User: The target is polyketide cyclase from Mesorhizobium: MNRYTVETMSGAEPVSVSYAKTVSAKSAAEWVTGRNVQDWQEETEWVRVTDNTNRVVYKFAFKSPWDGF

The starting antibody Fv, numbered sequentially along each chain, is: VH: QVQLVQSGAEVKKPGASVKVSCKGSGYNFAKYSIHWVRQAPGQRLEWIGEIDMEKDIEKYNQKFKGRVTLTVDISASTAYMELSSLRSEDTAVYYCARTDGGDNLDIWGQGTLVTVSS VL: DVVMTQSPLSLPVTPGEPASISCRSSQDLTMSNDNTKLNWYLQKPGQSPQLLIYGASNRASGVPDRFSGSGSGTDFTLKISRVEAEDVGVYYCMQEGHLPYTFGQGTKVEIK

In silico complex, binder last:
């Protein structure tokens, strides 16, 4: 498991910061926010996840409830 | 009886720090998240952050810009909220509350008045 | 931040009459599992908040059935079928769908 910094974003501005220890960046985003995620494609509401061990940044958007199929 | 009991009122000067405690009893303390919420006089409730001991997750409202640190002492069944670089607008009643295993705050502490004045 | 807007902000009531409080969110509160992250709390004079309704429509343990919640998406309502004297206080909606979590302004219910 790696340590992740999870920031929820409004545009370029973080509005929350969370810290989680999980197996992947995607699971960190989903555990912290309680929402399913997908790859970011310029959405205004999104999640920035930093893998502090490997120094890699991931960007996610939220799925809609029906996109979880 | 499930309850959360908070430390007593505090009077602080601007620039100081305050550490509020929240002791749980009557339940398995480490199994439930602790949230912190404040209410300035005449204002709405404001969420500060959450510490989830079971998942090892800490969440913070960026409004406080790193001035808040949430910690726990599981052996003492006590959660702590420390707020640094105090300002007069930080004058408020500070509450701790737990979740009931869902996403709701079913048990609240009695509140701790923090007054920041010069 | 998600803005939660309550209406009315002040609600004088006669005991025995119904009351209705509106809460609107600036963003949809329906989550990935069709779970709605909208709760209602009552803060009686001089007391800590207490949970009334969770998930928009579920009564918390010990809450009388004269309280009911409804709504979805961005539009939510708390109803009291017959107001009693012990129901006075400030009612808050809270969203937990989007970090950071946010509360409405509060609706002060009082006996007229």
């Amino acid at each position: 498991m790696n340590r992740y910094t999870v920031e929820t974003m409004s545009g370029a501005e973080p509005v929350s910061v969370s810290y989680a220890k999980t197996v992947s960046a995607k699971s960190a985003a989903e555990w912290v926010t309680g929402r399913n995620v997908q790859d970011w494609q310029e959405e205004t509401e999104w999640v920035r996840v930093t893998d502090n061990t490997n120094r890699v940044v991931y960007k996610f958007a939220f799925k809609s409830p029906w996109d979880g199929f | 009886q499930v309850q959360l009991v908070q430390s007593g009122a505090e009077v602080k000067k601007p620039g100081a720090s305050v550490k509020v405690s929240c002791k749980g009893s009557g339940y398995n303390f480490a199994k439930y998240s602790i949230h912190w919420v404040r209410q300035a006089p005449g204002q709405r409730l404001e969420w500060i952050g959450e510490i989830d001991m079971e998942k090892d997750i800490e969440k913070y409202n960026q409004k406080f810009k790193g001035r808040v640190t949430l910690t726990v002492d599981i052996s003492a069944s006590t959660a702590y909220m420390e707020l640094s670089s105090l300002r007069s607008e930080d004058t408020a009643v500070y509450y701790c509350a737990r979740t009931d295993g869902g996403d709701n705050l079913d048990i609240w502490g009695q509140g701790t008045l923090v007054t920041v004045s010069s | 931040d998600v803005v939660m807007t309550q209406s009315p902000l002040s609600l004088p009531v006669t005991p025995g009459e119904p009351a209705s409080i509106s809460c609107r969110s600036s963003q949809d509160l329906t989550m990935s599992n069709d779970n709605t992250k909208l709760n209602w709390y009552l803060q009686k004079p001089g007391q800590s908040p207490q949970l009334l309704i969770y998930g928009a429509s579920n009564r918390a343990s010990g809450v009388p059935d004269r309280f009911s919640g409804s709504g979805s998406g961005t539009d939510f309502t708390l109803k009291i079928s017959r107001v009693e004297a012990e129901d006075v206080g400030v009612y808050y909606c809270m969203q937990e769908g989007h970090l950071p979590y946010t509360f409405g302004q509060g609706t002060k219910v009082e006996i007229k």

All structures and changes in binding here are predictions, not measurements.

VH I57 rests against target A20 and W31. What does VH I57->N do?

Model: It brings a large predicted loss, and the mutant cannot be placed reliably on the target. Asparagine is similar in size but polar, so it probably suits the nonpolar surface of A20 and W31 poorly.

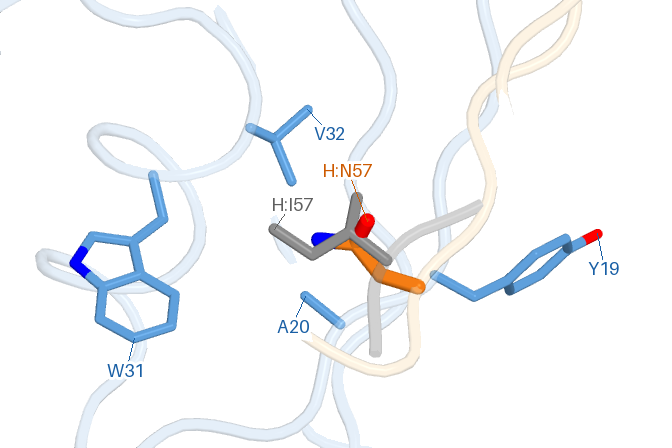
VH I57->N overlaid on the parent's pose near target Y19, A20, W31 and V32, with the old side chain gray, the new one orange and target residues blue. Only one of the repeated predictions is pictured each time, with dashes for its possible hydrogen bonds; the text counts only contacts that most of the models share.

User: What about VH E58->Y + VL S32->G? E58 shares a backbone hydrogen bond with target Y19, and S32 grazes target N36 and P65.

Model: This mutant ranks higher and becomes the parent. Y58 keeps the backbone bond and also lies against Y19, while G32 only brushes P65. The added ring contact may explain the gain, though neither mutation is tested alone.

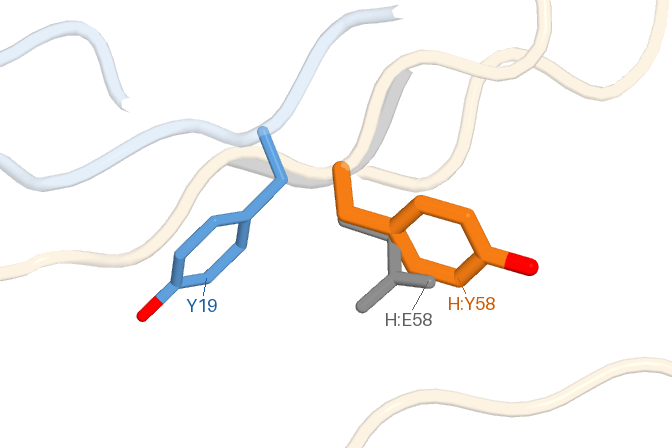
VH E58->Y beside target Y19.

User: Next is VH Y58->F + VL M31->F. Y58 has those contacts with target Y19, and M31 leans on target R35.

Model: The pair is computed to be favorable, and both carry forward. F58 and F31 keep the same partners, so the contacts do not show which matters. A ring may fit arginine's flat guanidinium group better than methionine does.

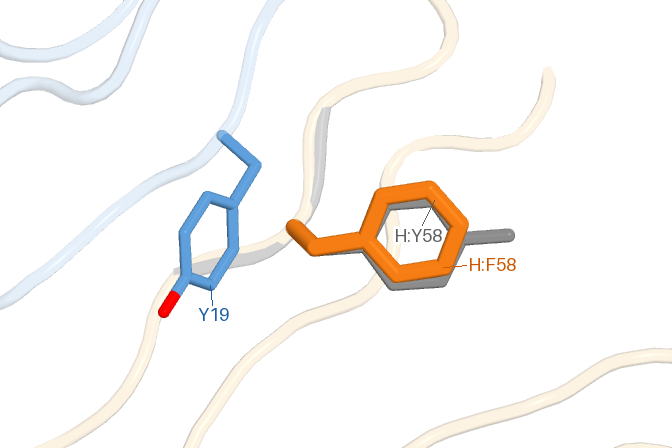
VH Y58->F beside target Y19.

User: And VH K55->I + VH D56->Y? K55 lies against target W31, while D56 lightly touches target Y19, A20 and K21.

Model: The mutant ranks far lower than the parent and has no dependable modelled complex. Branched isoleucine may not follow the tryptophan face as lysine's long chain can, or tyrosine may crowd the loop.

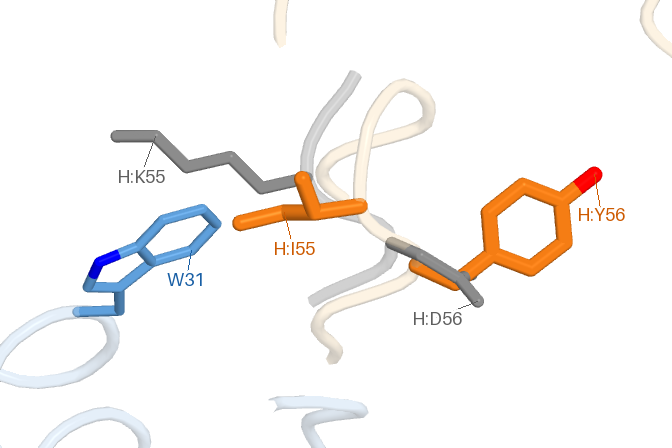
VH K55->I + VH D56->Y overlaid on the parent's pose near target W31.

User: VL F31 sits against target R35. How does VL F31->Y fare?

Model: It gives a predicted loss, so F31 stays. Y31 still lies against R35 and even adds a hydrogen bond to it. Perhaps that bond does not repay the cost of taking the hydroxyl out of water.

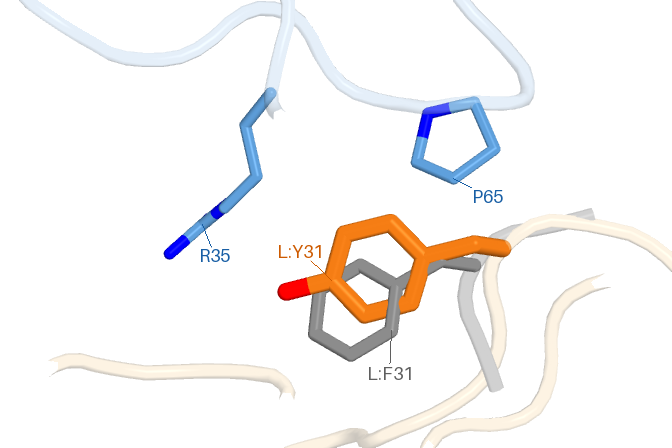
VL F31->Y with target R35 and P65.

User: What happens with VH D56->S? The aspartate only skims target Y19, A20 and K21.

Model: It is computed to be unfavorable. Serine skims the same residues, so the contacts offer no explanation. One possibility is that the negative charge is useful near positively charged K21.

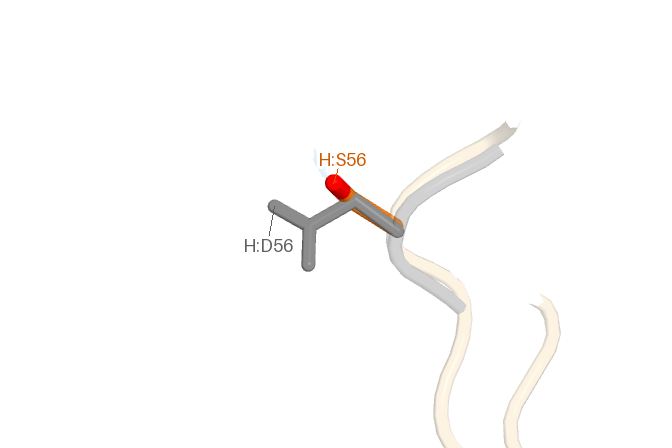
VH D56->S, with no target residue close enough to draw.

User: Consider VH K55->Y + VL N33->G. In the parent, K55 rests on target W31 and N33 on target W66.

Model: Together they are predicted to be very harmful. Y55 still meets W31, but G33 has no lasting contact with the target. Losing the W66 contact is a plausible cause, although the removal of lysine's charge could also matter.

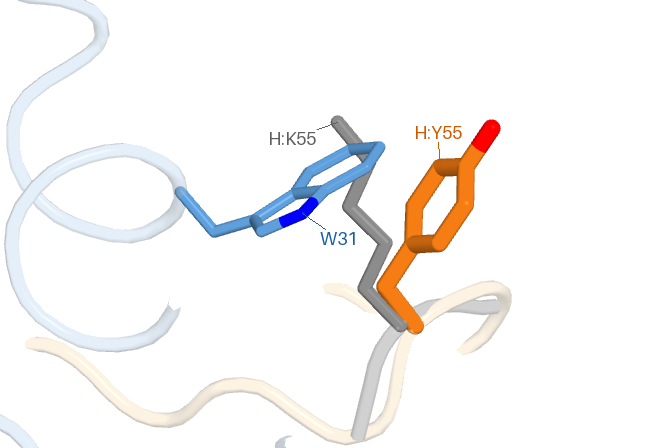
VH K55->Y beside target W31.

User: How about VL G97->N + VL L99->R? G97 just reaches target R35, and L99 nestles against target T8 and V32.

Model: A large predicted loss follows, with no trustworthy placement on the target. Arginine brings length and charge to a largely nonpolar contact, and asparagine may strain a loop shaped around glycine. Either could be responsible.

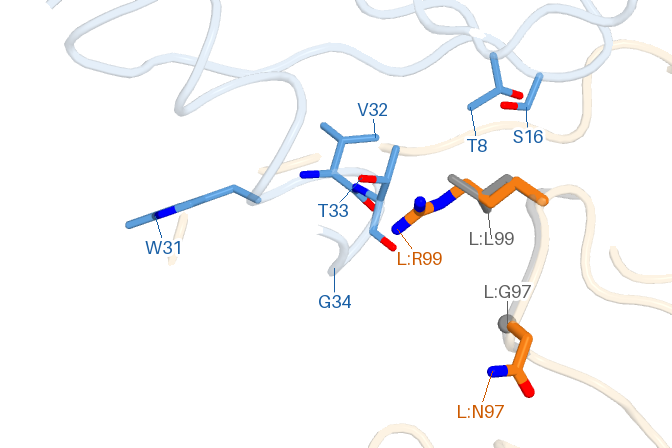
VL G97->N + VL L99->R overlaid on the parent's pose near target T8, S16, W31, V32, T33 and G34.

User: VL P100 sits against target V15. What does VL P100->Q do?

Model: It ranks far lower, and how the mutant would sit on the target is uncertain. A long, polar side chain probably does not fit the space beside V15.

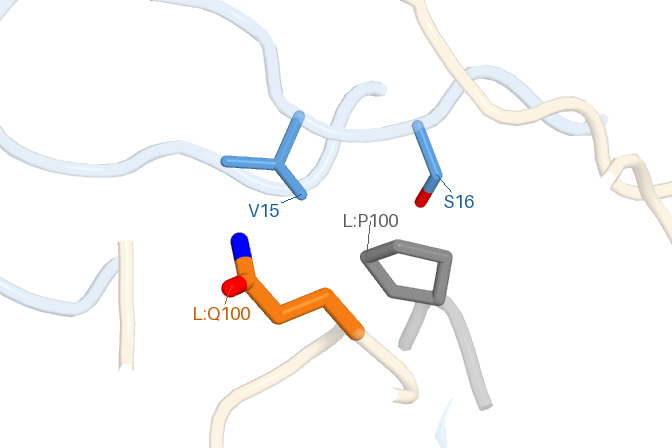
VL P100->Q with target V15 and S16.

User: Next, VH I57->F + VH F58->H. I57 contacts target A20 and W31, while F58 lies against target Y19 and bonds to its backbone.

Model: This is computed to be strongly unfavorable, leaving no reliable complex to inspect. Phenylalanine may be too bulky for isoleucine's place, and the more polar histidine may be a poorer partner for Y19, but their effects cannot be separated.

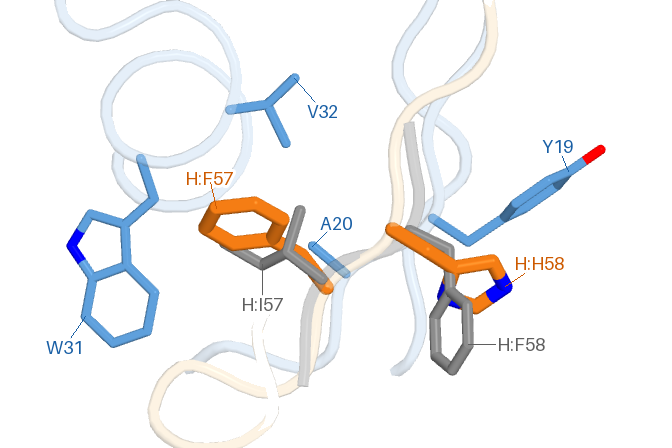
VH I57->F + VH F58->H with target Y19, A20, W31 and V32.

User: What of VL F31->Y + VL P100->L, where the old residues meet target R35 and V15, respectively?

Model: The predicted loss is large. Y31 leaves R35 and only grazes target P65, and L100 scarcely reaches V15. Elsewhere, VH I57 loses target A20 and VH F58 stops lying against target Y19, while VH Y60 settles against target V17. Since Y31 alone costs less, leucine probably adds to the harm, perhaps by shifting the whole binder.

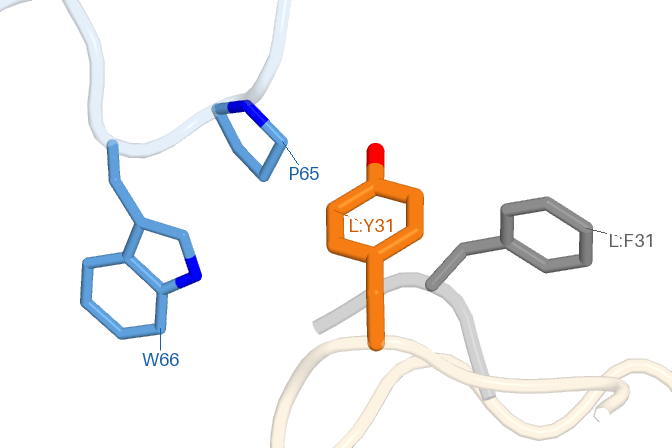
VL F31->Y near target P65 and W66, with the parent overlaid on the mutant's pose.

User: And VH F58->L + VL N35->K? F58 has its backbone bond and side-chain contact with target Y19, whereas N35 has no regular partner on the target.

Model: This mutant ranks lower. L58 keeps both kinds of contact and K35 gains none, so the contacts do not account for it. Leucine may match Y19 less well than a ring, or the added positive charge may be unwelcome.

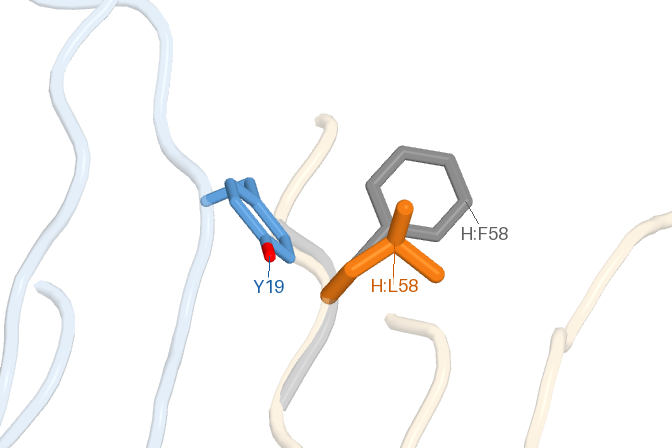
VH F58->L beside target Y19.

User: VL H98 hydrogen-bonds to target R35 and E45. How does VL H98->Y compare?

Model: It is predicted to be very harmful. Tyrosine touches both residues but hydrogen-bonds to neither. Histidine's compact ring can both donate and accept hydrogen bonds, apparently in a geometry that tyrosine cannot reproduce.

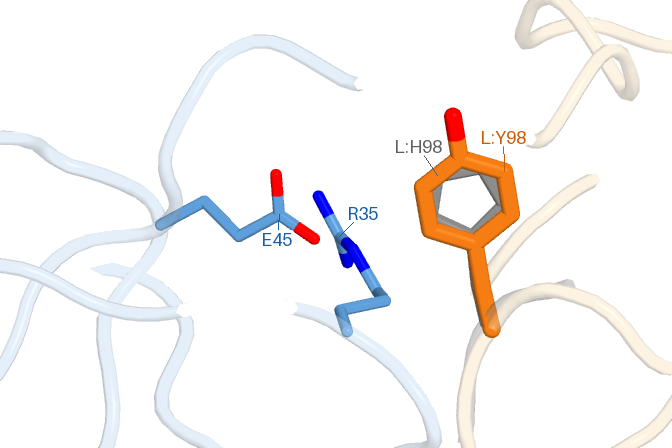
VL H98->Y with target R35 and E45.

User: What about VL P100->A, replacing the proline that rests on target V15?

Model: That is a predicted gain, and the mutant becomes the parent. A100 lightly touches target T8, V15 and S16, while VH F58 no longer lies against target Y19. These contacts do not explain the gain. A small side chain without proline's backbone constraint may let the loop settle better in a tight space.

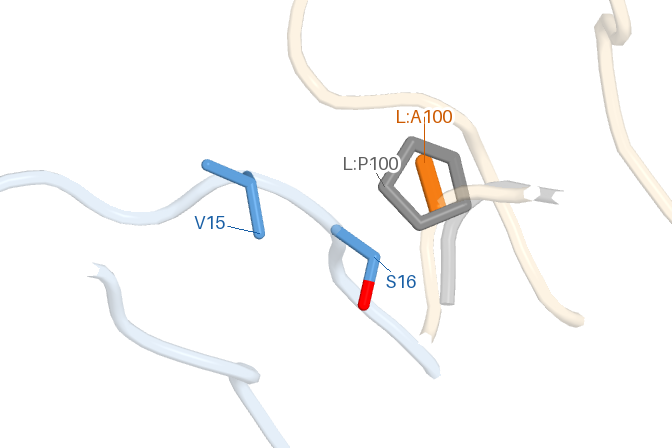
VL P100->A with target V15 and S16.

User: Now VL F31->L + VL A100->G. F31 leans on target R35, and A100 brushes target T8, V15 and S16.

Model: The pair ranks far below the new parent, and its position on the target is unresolved. Leucine gives up the flat ring beside R35, and glycine may make its loop too flexible. Either or both could contribute.

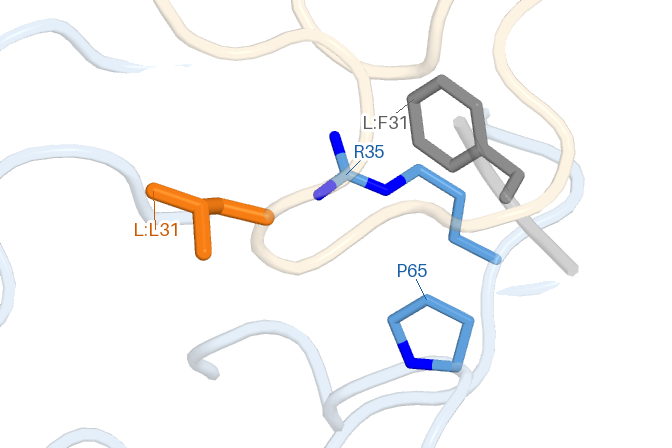
VL F31->L overlaid on the parent's pose near target R35 and P65.

User: How does VH D56->I + VL F31->G fare? In this parent, D56 forms a salt bridge with target K21, and F31 contacts target R35.

Model: It is computed to be highly unfavorable. I56 merely skims target Y19, A20 and K21, and G31 grazes target P65. VL L99 picks up contact with target T33, but that seems too little to offset losing both the salt bridge and the ring against R35.

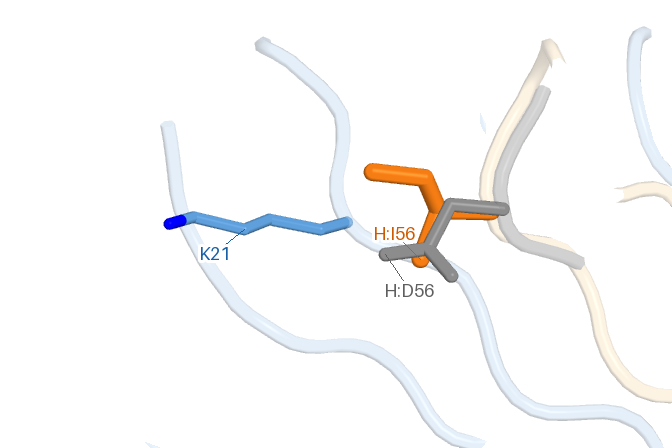
VH D56->I beside target K21.

User: And VL N35->K + VL A100->P? N35 has no persistent target contact, and A100 lightly meets target T8, V15 and S16.

Model: The result is a large predicted loss. Proline rests on V15 again, and K35 finds no steady partner. Undoing the favorable alanine likely explains part of it. Lysine may add a cost, but it is never tested alone.

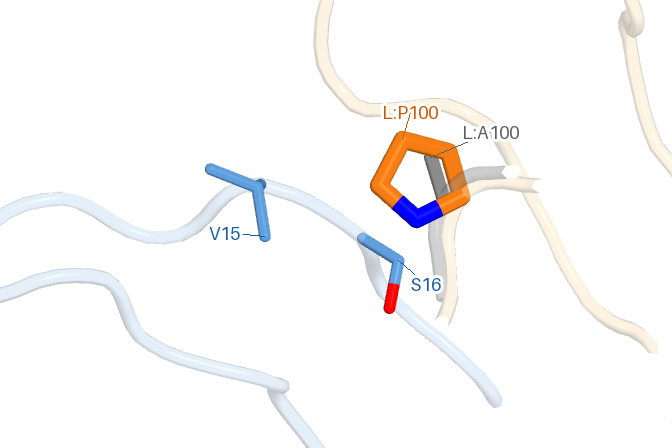
VL A100->P with target V15 and S16.

User: Which design ranks highest overall?

Model: The parent produced by VL P100->A, which ranks far above the start. Relative to the start, it carries VH E58->F + VL M31->F + VL S32->G + VL P100->A.

Its sequence is: VH: QVQLVQSGAEVKKPGASVKVSCKGSGYNFAKYSIHWVRQAPGQRLEWIGEIDMEKDIFKYNQKFKGRVTLTVDISASTAYMELSSLRSEDTAVYYCARTDGGDNLDIWGQGTLVTVSS VL: DVVMTQSPLSLPVTPGEPASISCRSSQDLTFGNDNTKLNWYLQKPGQSPQLLIYGASNRASGVPDRFSGSGSGTDFTLKISRVEAEDVGVYYCMQEGHLAYTFGQGTKVEIK

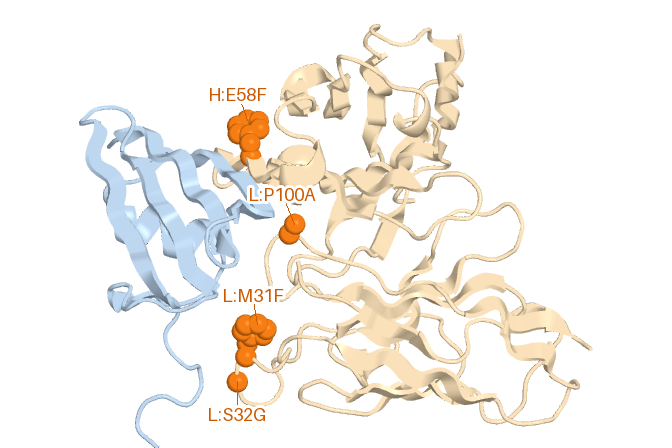
The whole final complex, with the target pale blue, the binder pale orange and side chains that differ from the start as orange spheres.

User: What does this target want from a binder?

Model: The predictions favor backbone pairing along a target strand, with VH F58, Y60 and Q62 bonding to target Y19, V17 and V15, respectively. Beside it, they favor a medium-sized hydrophobic residue at VH 57, where isoleucine meets target A20, W31 and V32. VH K55, VH K59 and VL L99 also cover the W31 and V32 patch, while VL T30 and N33 rest on target W66.

The target's charged residues appear to want specific partners: aspartate at VH 56 for K21, histidine at VL 98 for R35 and E45, and phenylalanine at VL 31 against R35. Alanine is preferred at VL 100. A ring at VH 58 also looks useful, though that evidence comes only from paired mutations.

The predictions argue against asparagine at VH 57, removing the charge at VH 56, tyrosine at VL 31 or 98, and long side chains at VL 100. Replacing VH K55 or VL N33, or putting arginine at VL 99 or glycine at VL 100, also looks risky, although each is seen only alongside another mutation.